This site poses a mixed chemical problem: greasy side chains lie along a helical surface, but acidic ones are scattered among them, with a histidine and threonines at one edge. A binder must cover the greasy patches without burying the negative charges unpaired or setting its own against them. The target is a bacterial toxin, and the sequence used may be only one domain of it.

Target sequence: MADYKFTEKAERDLEDIIDYTFQQWGATQTHTYLDGLEARGQLLADNPDLGTKRENLSEELLSFPYESHILYYMRQPHGITIVRVLHQSMDPVKHL

Starting binder, an 81-residue minibinder: MTKLERYARAFEEALALGRRLGGEAYEEDLRQLEEKFRGAKSPLRAALEFLAFLAYFKERFAERNPEARRAYEEGRRVLAQ

The two are predicted to dock like this:
């Protein structure tokens, strides 16, 4: 089974998202977000080509939406590495 | 020591500190976070639940208490291993 992992930058992105979600909607909604994130991460690890190529930002970069965010990731030999999780309204040029 | 064992040790130390610092006001949230972490069925899910706990812990404790900040930093270090 392929796997996925997060860079330190992506973990910091997630920390901010989780903190915001806890503040706004509480524990249940936060864990619902994590459930979906886990499922989306596994889907992309098993099927990396589902993402949109973002060659204008960086060679080998792919992206795929999840909730109000966009997962930015790269293929790895045994899965993917998620490098950023940015809100869909953010300019990736400014934030990558 | 396995990755899960390292996560669990750091989690339990920070959780105990959060309970001491927060008392009853935070107990329901901490209980839910503990339940989710202990119920994680894979190393990847355990890491996500640990990160969720650390995000909660950071805002409520680590930003206001040096001992909690050190526990938070240790948890992040363990996640990076």
């Amino acid at each position: 089974m392929a796997d996925y992992k997060f860079t330190e930058k992506a973990e910091r992105d997630l920390e901010d998202i989780i903190d915001y979600t806890f503040q706004q909607w509480g524990a249940t909604q936060t864990h619902t977000y994590l459930d979906g994130l886990e499922a989306r991460g596994q889907l992309l690890a098993d099927n990396p080509d589902l993402g949109t190529k973002r060659e204008n930002l960086s060679e080998e970069l792919l992206s795929f939406p999840y909730e109000s965010h966009i997962l930015y990731y790269m293929r790895q030999p045994h899965g993917i590495t998620i490098v950023r999780v940015l809100h869909q309204s953010m300019d990736p040029v400014k934030h990558l | 020591m396995t990755k899960l064992e390292r996560y669990a040790r750091a989690f339990e130390e920070a959780l105990a500190l959060g309970r001491r610092l927060g008392g009853e006001a935070y107990e329901e949230d901490l209980r839910q976070l503990e339940e989710k972490f202990r119920g994680a069925k894979s190393p990847l899910r355990a890491a996500l639940e640990f990160l969720a706990f650390l995000a909660y812990f950071k805002e409520r404790f680590a930003e206001r208490n040096p001992e909690a900040r050190r526990a938070y930093e240790e948890g992040r270090r363990v996640l990076a291993q």

Every structure and every binding outcome described here came from a prediction model; none was measured in the laboratory.

The target's greasy patch included Leu14, Ile18, Phe22 and Leu34, interspersed with Glu11, Glu15, Asp19, Asp35 and Glu38. In the starting design, the binder met it mainly through its third helix: Arg45 formed salt bridges with target Asp35 and Glu38, Glu49 hydrogen-bonded to target His31, and Leu51 rested against target Ile18. This design was the first running best.

The first variant carried L51D on the third helix, where Leu51 had been covering target Ile18. The swap was expected to hurt binding badly, and the running best stood. No reliable placement emerged for Asp51, so its contacts cannot be described. A likely reason is that aspartate gave up a greasy contact and brought negative charge to a surface already rich in acids.

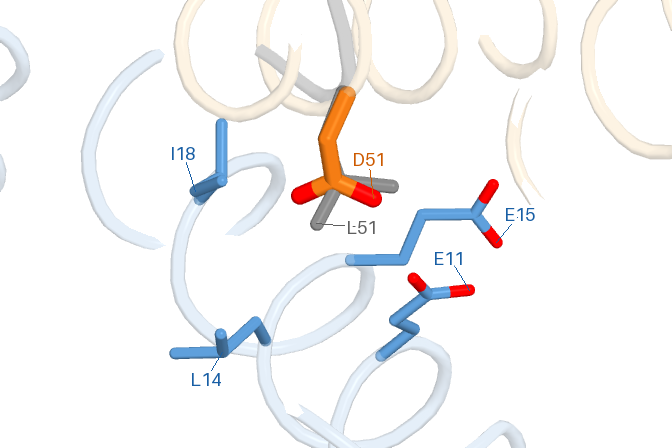
Close-up of L51D, with the old side chain in gray, the new one in orange, and target residues Glu11, Leu14, Glu15 and Ile18 in blue. The close-ups each come from a single predicted structure, whose polar contacts are dashed; the text counts only contacts that most of the models share.

Next came A47M, also on the third helix, at a position where Ala47 had no steady contact with the target. It was expected to hurt, and was not kept. Met47 reached target Glu11 and the binder shifted, bringing Leu48 against target Leu14 and Leu34, and Leu51 against Glu15. Added contacts do not explain a loss, so the cause remains open.

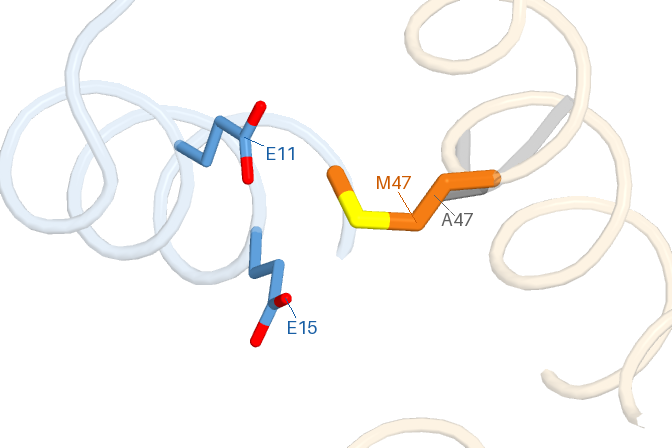
Close-up of A47M, with target residues Glu11 and Glu15.

R45K changed the third-helix arginine that paired with target Asp35 and Glu38. Although the swap preserved the positive charge, predicted binding suffered, and the running best was unchanged. Lys45 had no dependable modelled position. Arginine's larger, more spread-out charged group may suit a pair of acids better than lysine's single amine.

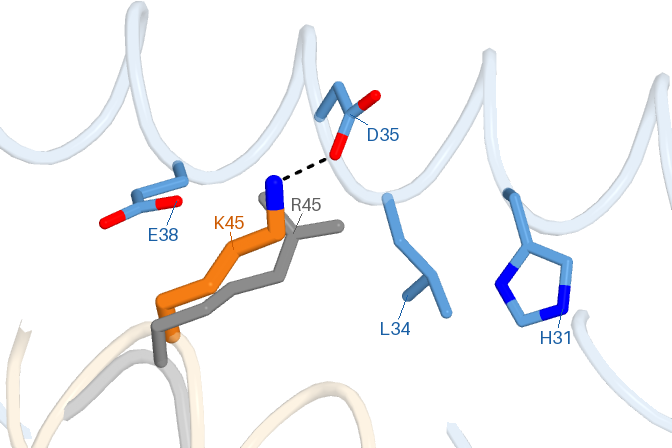
Close-up of R45K, with target residues His31, Leu34, Asp35 and Glu38.

Q32F was a swap on the second helix, where Gln32 made no lasting contact with the target. This variant, too, was expected to hurt and was set aside. Phe32 did lie against target Ala27 and His31, so the contacts alone do not account for the result.

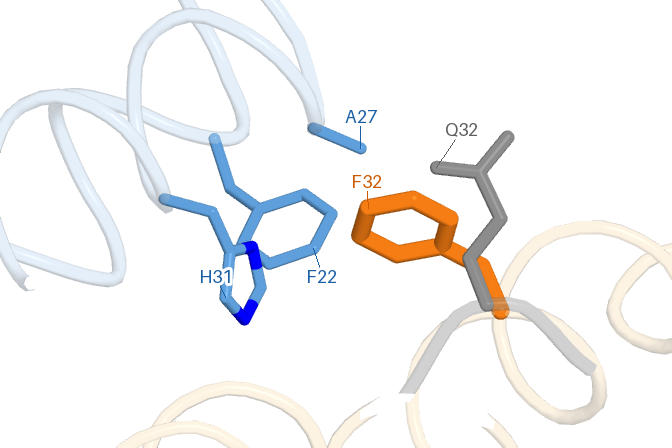
Close-up of Q32F, with target residues Phe22, Ala27 and His31.

A52I enlarged a third-helix residue, Ala52, that had only grazed target Phe22. The swap was expected to help greatly, and A52I was carried forward in the new running best. Ile52 now touched target Ile18, Thr30 and His31. The binder also shifted, so that Leu44 met Glu11 and Leu48 met Leu14 and Leu34. The larger greasy side chain probably filled space that alanine had left uncovered.

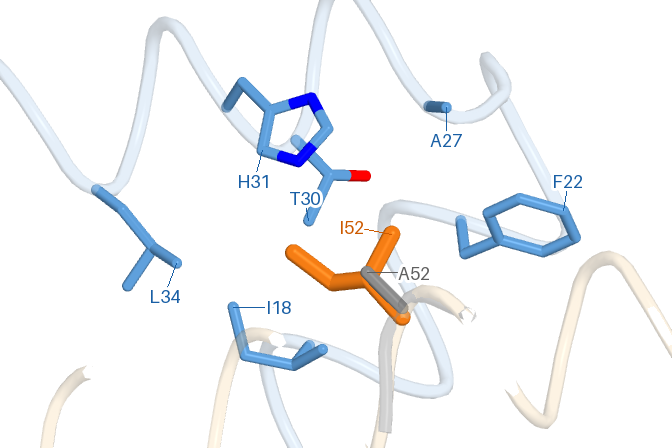
Close-up of A52I, with target residues Ile18, Phe22, Ala27, Thr30, His31 and Leu34.

The next variant joined two third-helix swaps, L44Y and A55Q. Leu44 had been touching target Phe6 and Glu11, and Ala55 had been touching Phe22. Together they were expected to hurt severely, leaving the running best in place. Tyr44 kept both old contacts and added Leu14, while Gln55 stayed on Phe22 and hydrogen-bonded to Asp19. Elsewhere, Ile52 lost Ile18, and Leu48 exchanged Leu14 for Ile18. That disturbance of the greasy contacts may have mattered, but the pair cannot be separated.

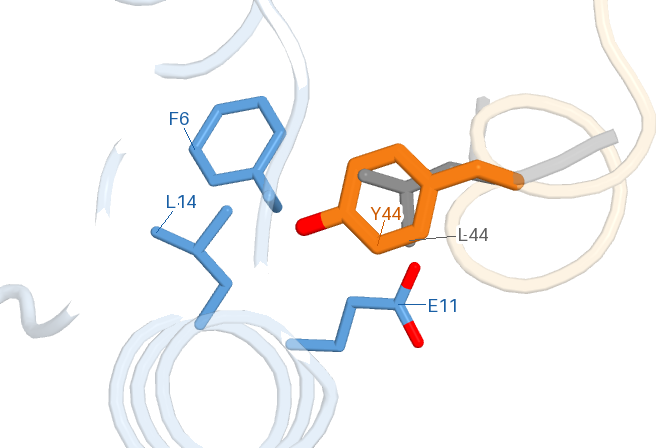
Close-up of L44Y, with target residues Phe6, Glu11 and Leu14.

L33W altered a second-helix residue, Leu33, that made only marginal contact with target His31. Predicted binding was worse, so the swap was dropped. Trp33 covered Ala27 as well as His31, yet this wider contact brought no expected benefit, and the modelled interface does not show why.

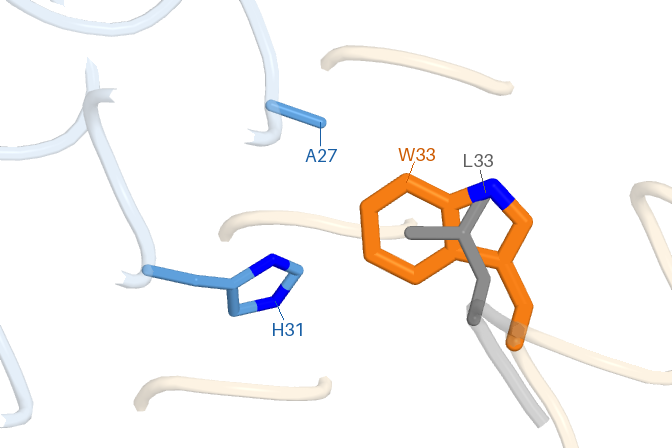
Close-up of L33W, with target residues Ala27 and His31.

I52M revisited the third helix, where Ile52 was in contact with target Ile18, Thr30 and His31. This swap was expected to hurt, and isoleucine stayed. Met52 held all three contacts and added Phe22; Leu48 gained Ile18, while Arg45 lost its packing against Glu38. Methionine is more flexible than isoleucine, which may have made its contacts costlier to hold, though the contacts themselves do not settle the matter.

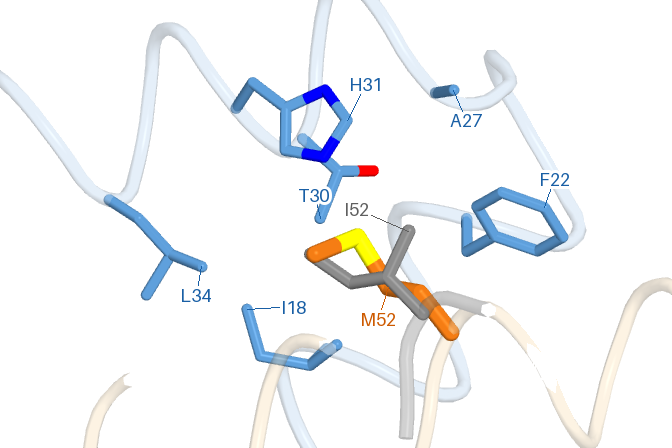
Close-up of I52M, with target residues Ile18, Phe22, Ala27, Thr30, His31 and Leu34.

L51A shortened the third-helix leucine, which in the running best lay against target Glu15, Ile18 and Asp19. A large loss of binding was expected, and the swap was rejected. Ala51 retained only Ile18. New contacts appeared from Leu48 to Ile18, Glu59 to Phe22 and Leu79 to Glu15, but they evidently did not compensate. The simplest inference is that alanine was too small to cover this part of the target.

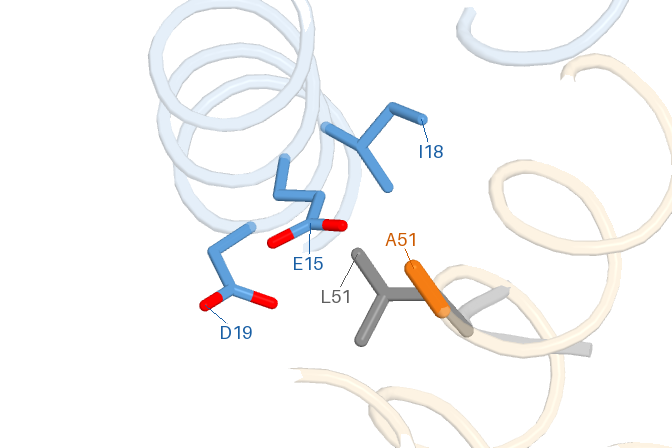
Close-up of L51A, with target residues Glu15, Ile18 and Asp19.

E59F replaced a third-helix glutamate that just brushed target Phe22. It was expected to hurt a great deal, and Glu59 was retained. Phe59 packed firmly against Phe22, and Arg76 gained a salt bridge with Glu15, while Leu51 lost Asp19. An aromatic pairing and a new charge pairing would normally look favorable, so the contacts leave this result unexplained.

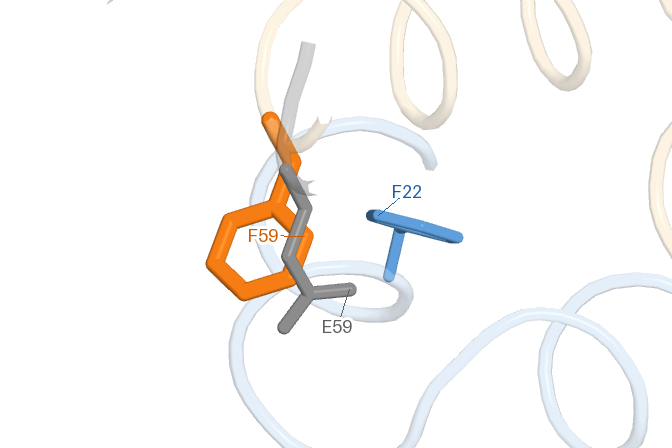
Close-up of E59F, with target residue Phe22.

L44A trimmed the third-helix leucine that sat against target Phe6 and Glu11. Binding was expected to fall sharply, and the running best held. Ala44 made no steady contact with the target, and Leu51 no longer touched Asp19. Losing the greasy cover over Phe6 is the likeliest cause.

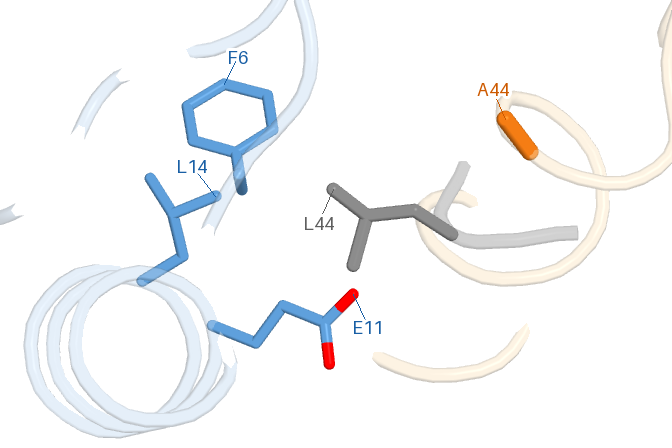
Close-up of L44A, with target residues Phe6, Glu11 and Leu14.

E49Q and A55V were then combined on the third helix. Glu49 had been hydrogen-bonding to target His31, and Ala55 had been packing against Phe22. The combination was expected to hurt strongly and went no further. Gln49 kept the hydrogen bond and Val55 kept Phe22, but Ile52 lost Ile18 as Leu48 gained it. Glutamine also removed a negative charge near the histidine, but nothing here shows which swap did the harm.

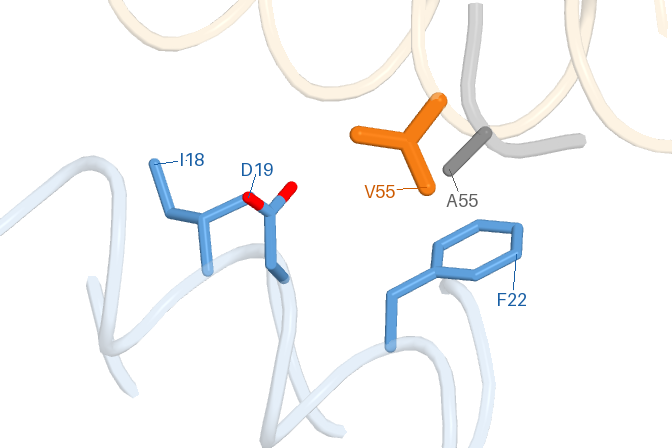
Close-up of A55V, with target residues Ile18, Asp19 and Phe22.

A55M tested the same third-helix alanine alone, with its contact to target Phe22. Little change was expected either way, and the running best was kept. Met55 touched Asp19 as well as Phe22, while Leu51 let go of Asp19. One contact gained for one lost is consistent with a neutral result.

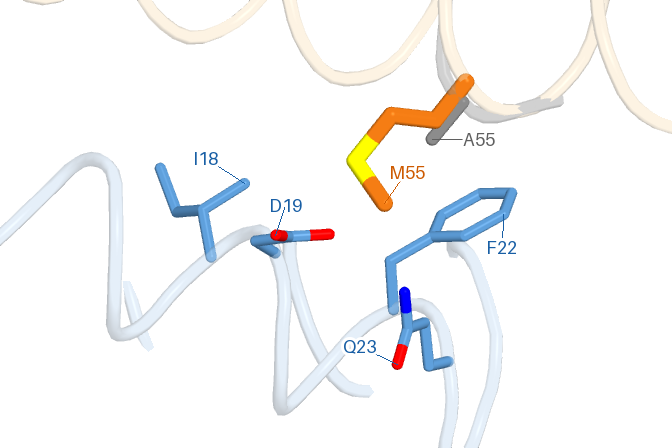
Close-up of A55M, with target residues Ile18, Asp19, Phe22 and Gln23.

E24P fell on the second helix, where Glu24 had no steady contact with the target. It was expected to make almost no difference and was not adopted. Pro24 made no steady contact either, which fits the flat result. Proline often disrupts helices, however, so a neutral prediction is not proof that the fold would tolerate it.

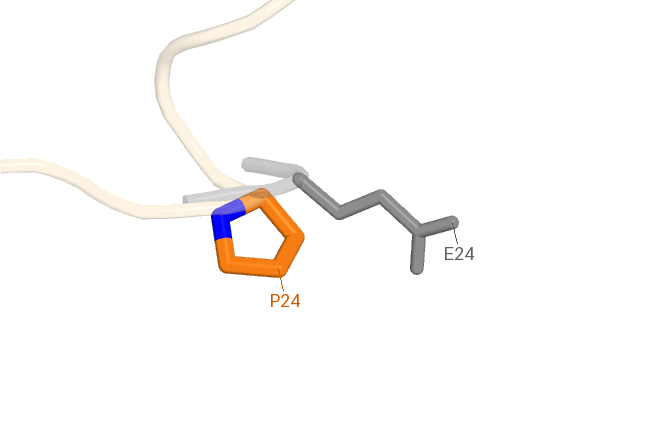
Close-up of E24P, with no target residue near enough to be drawn.

L51R and A55S came together on the third helix. Leu51 had been touching target Glu15, Ile18 and Asp19, and Ala55 had been touching Phe22. This pair was expected to help, and both swaps entered the new running best. Arg51 kept all three of leucine's contacts and added salt bridges with Glu15 and Asp19; Ser55 stayed on Phe22, and Leu48 gained Ile18. The new charge pairing makes L51R the more likely contributor, although neither swap was tested alone.

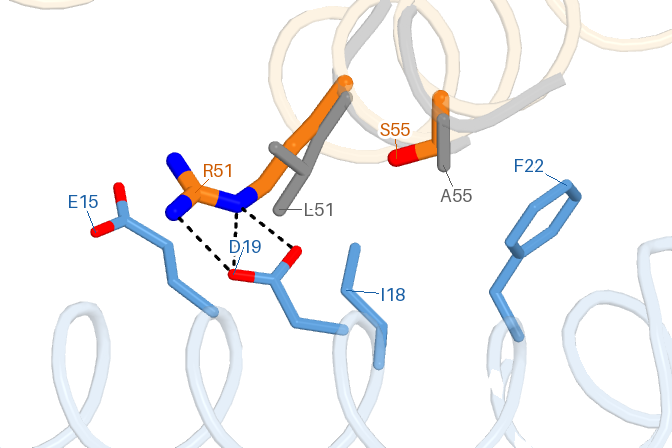
Close-up of L51R and A55S, with target residues Glu15, Ile18, Asp19 and Phe22.

K36Y, on the second helix, was paired with S55V on the third. Lys36 had been packing against target His31 and forming a salt bridge with Asp35, while Ser55 had been contacting Phe22. The variant was expected to hurt heavily, so neither swap was kept. Tyr36 stayed on His31 but lost the salt bridge without gaining a new partner; Val55 still met Phe22, and Ile52 lost Ala27. Either swap could be responsible.

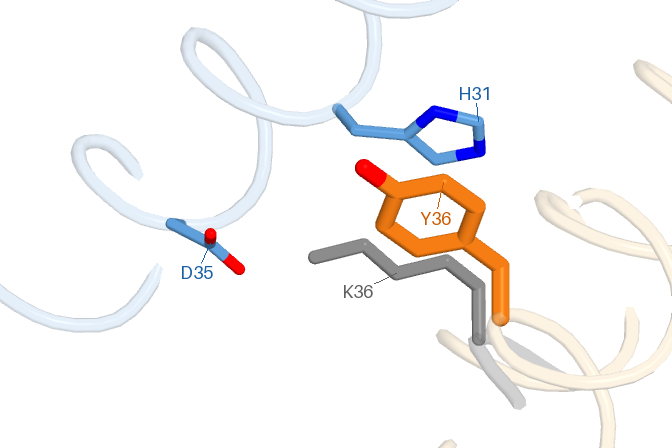
Close-up of K36Y, with target residues His31 and Asp35.

K36W returned to the same second-helix lysine, with its His31 packing and Asp35 salt bridge, and left Ser55 alone. This swap was expected to help and was carried into the running best. Trp36 also gave up the salt bridge, but it covered target Ala27, Thr28 and His31 and hydrogen-bonded to His31. Arg45 lost its packing on Glu38, and Leu48 lost Glu15. Tryptophan's broad aromatic surface plausibly more than repaid the lost charge pairing.

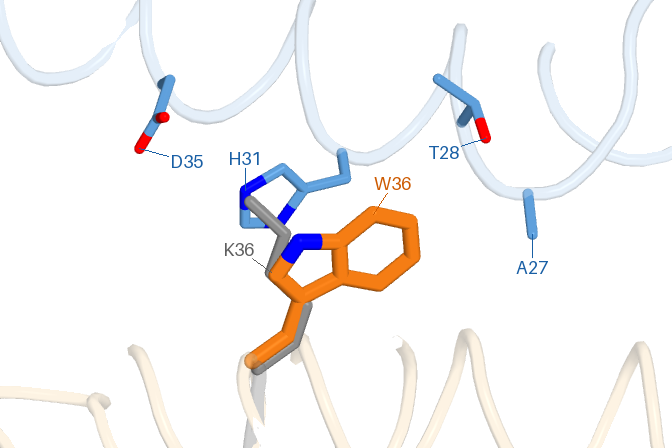
Close-up of K36W, with target residues Ala27, Thr28, His31 and Asp35.

That last variant was the overall best, carrying K36W, L51R, A52I and A55S. It was expected to bind far better than the starting design, and its interface was modelled with confidence.

Final design: MTKLERYARAFEEALALGRRLGGEAYEEDLRQLEEWFRGAKSPLRAALEFRIFLSYFKERFAERNPEARRAYEEGRRVLAQ

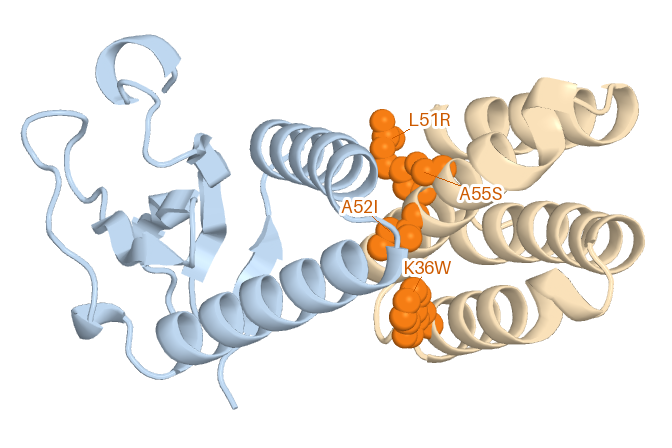
The whole final complex, with the target in pale blue, the binder in pale orange, and the side chains that differ from the start as orange spheres.

Taken together, the predictions favor a binder whose third helix alternates greasy cover with well-placed positive charge. Position 44 needs a leucine-sized greasy side chain over target Phe6 and Glu11; alanine was too small, and tyrosine failed only in company with another swap. Position 52 favors isoleucine over alanine or methionine, against Ile18, Ala27, Thr30 and His31. Leu48 covers Leu14, Ile18 and Leu34, though it was never varied.

Arginine suits position 45, facing Asp35 and Glu38, and probably position 51, facing Glu15 and Asp19. At 51, leucine was workable, while alanine and aspartate were strongly disfavored. Position 36 favors tryptophan beside His31; lysine was serviceable, and tyrosine's poor showing is clouded by its partner swap. Glu49 is best kept for its hydrogen bond to His31, though its charge was never tested in isolation. Near Phe22, position 55 accepted serine in a successful pair and methionine without change, while valine and glutamine appeared only in losing pairs.

What the predictions disfavor is negative charge at position 51 and bulk added merely to gain contact: phenylalanine at 32 or 59, tryptophan at 33 and methionine at 47 all touched the target and were still expected to hurt.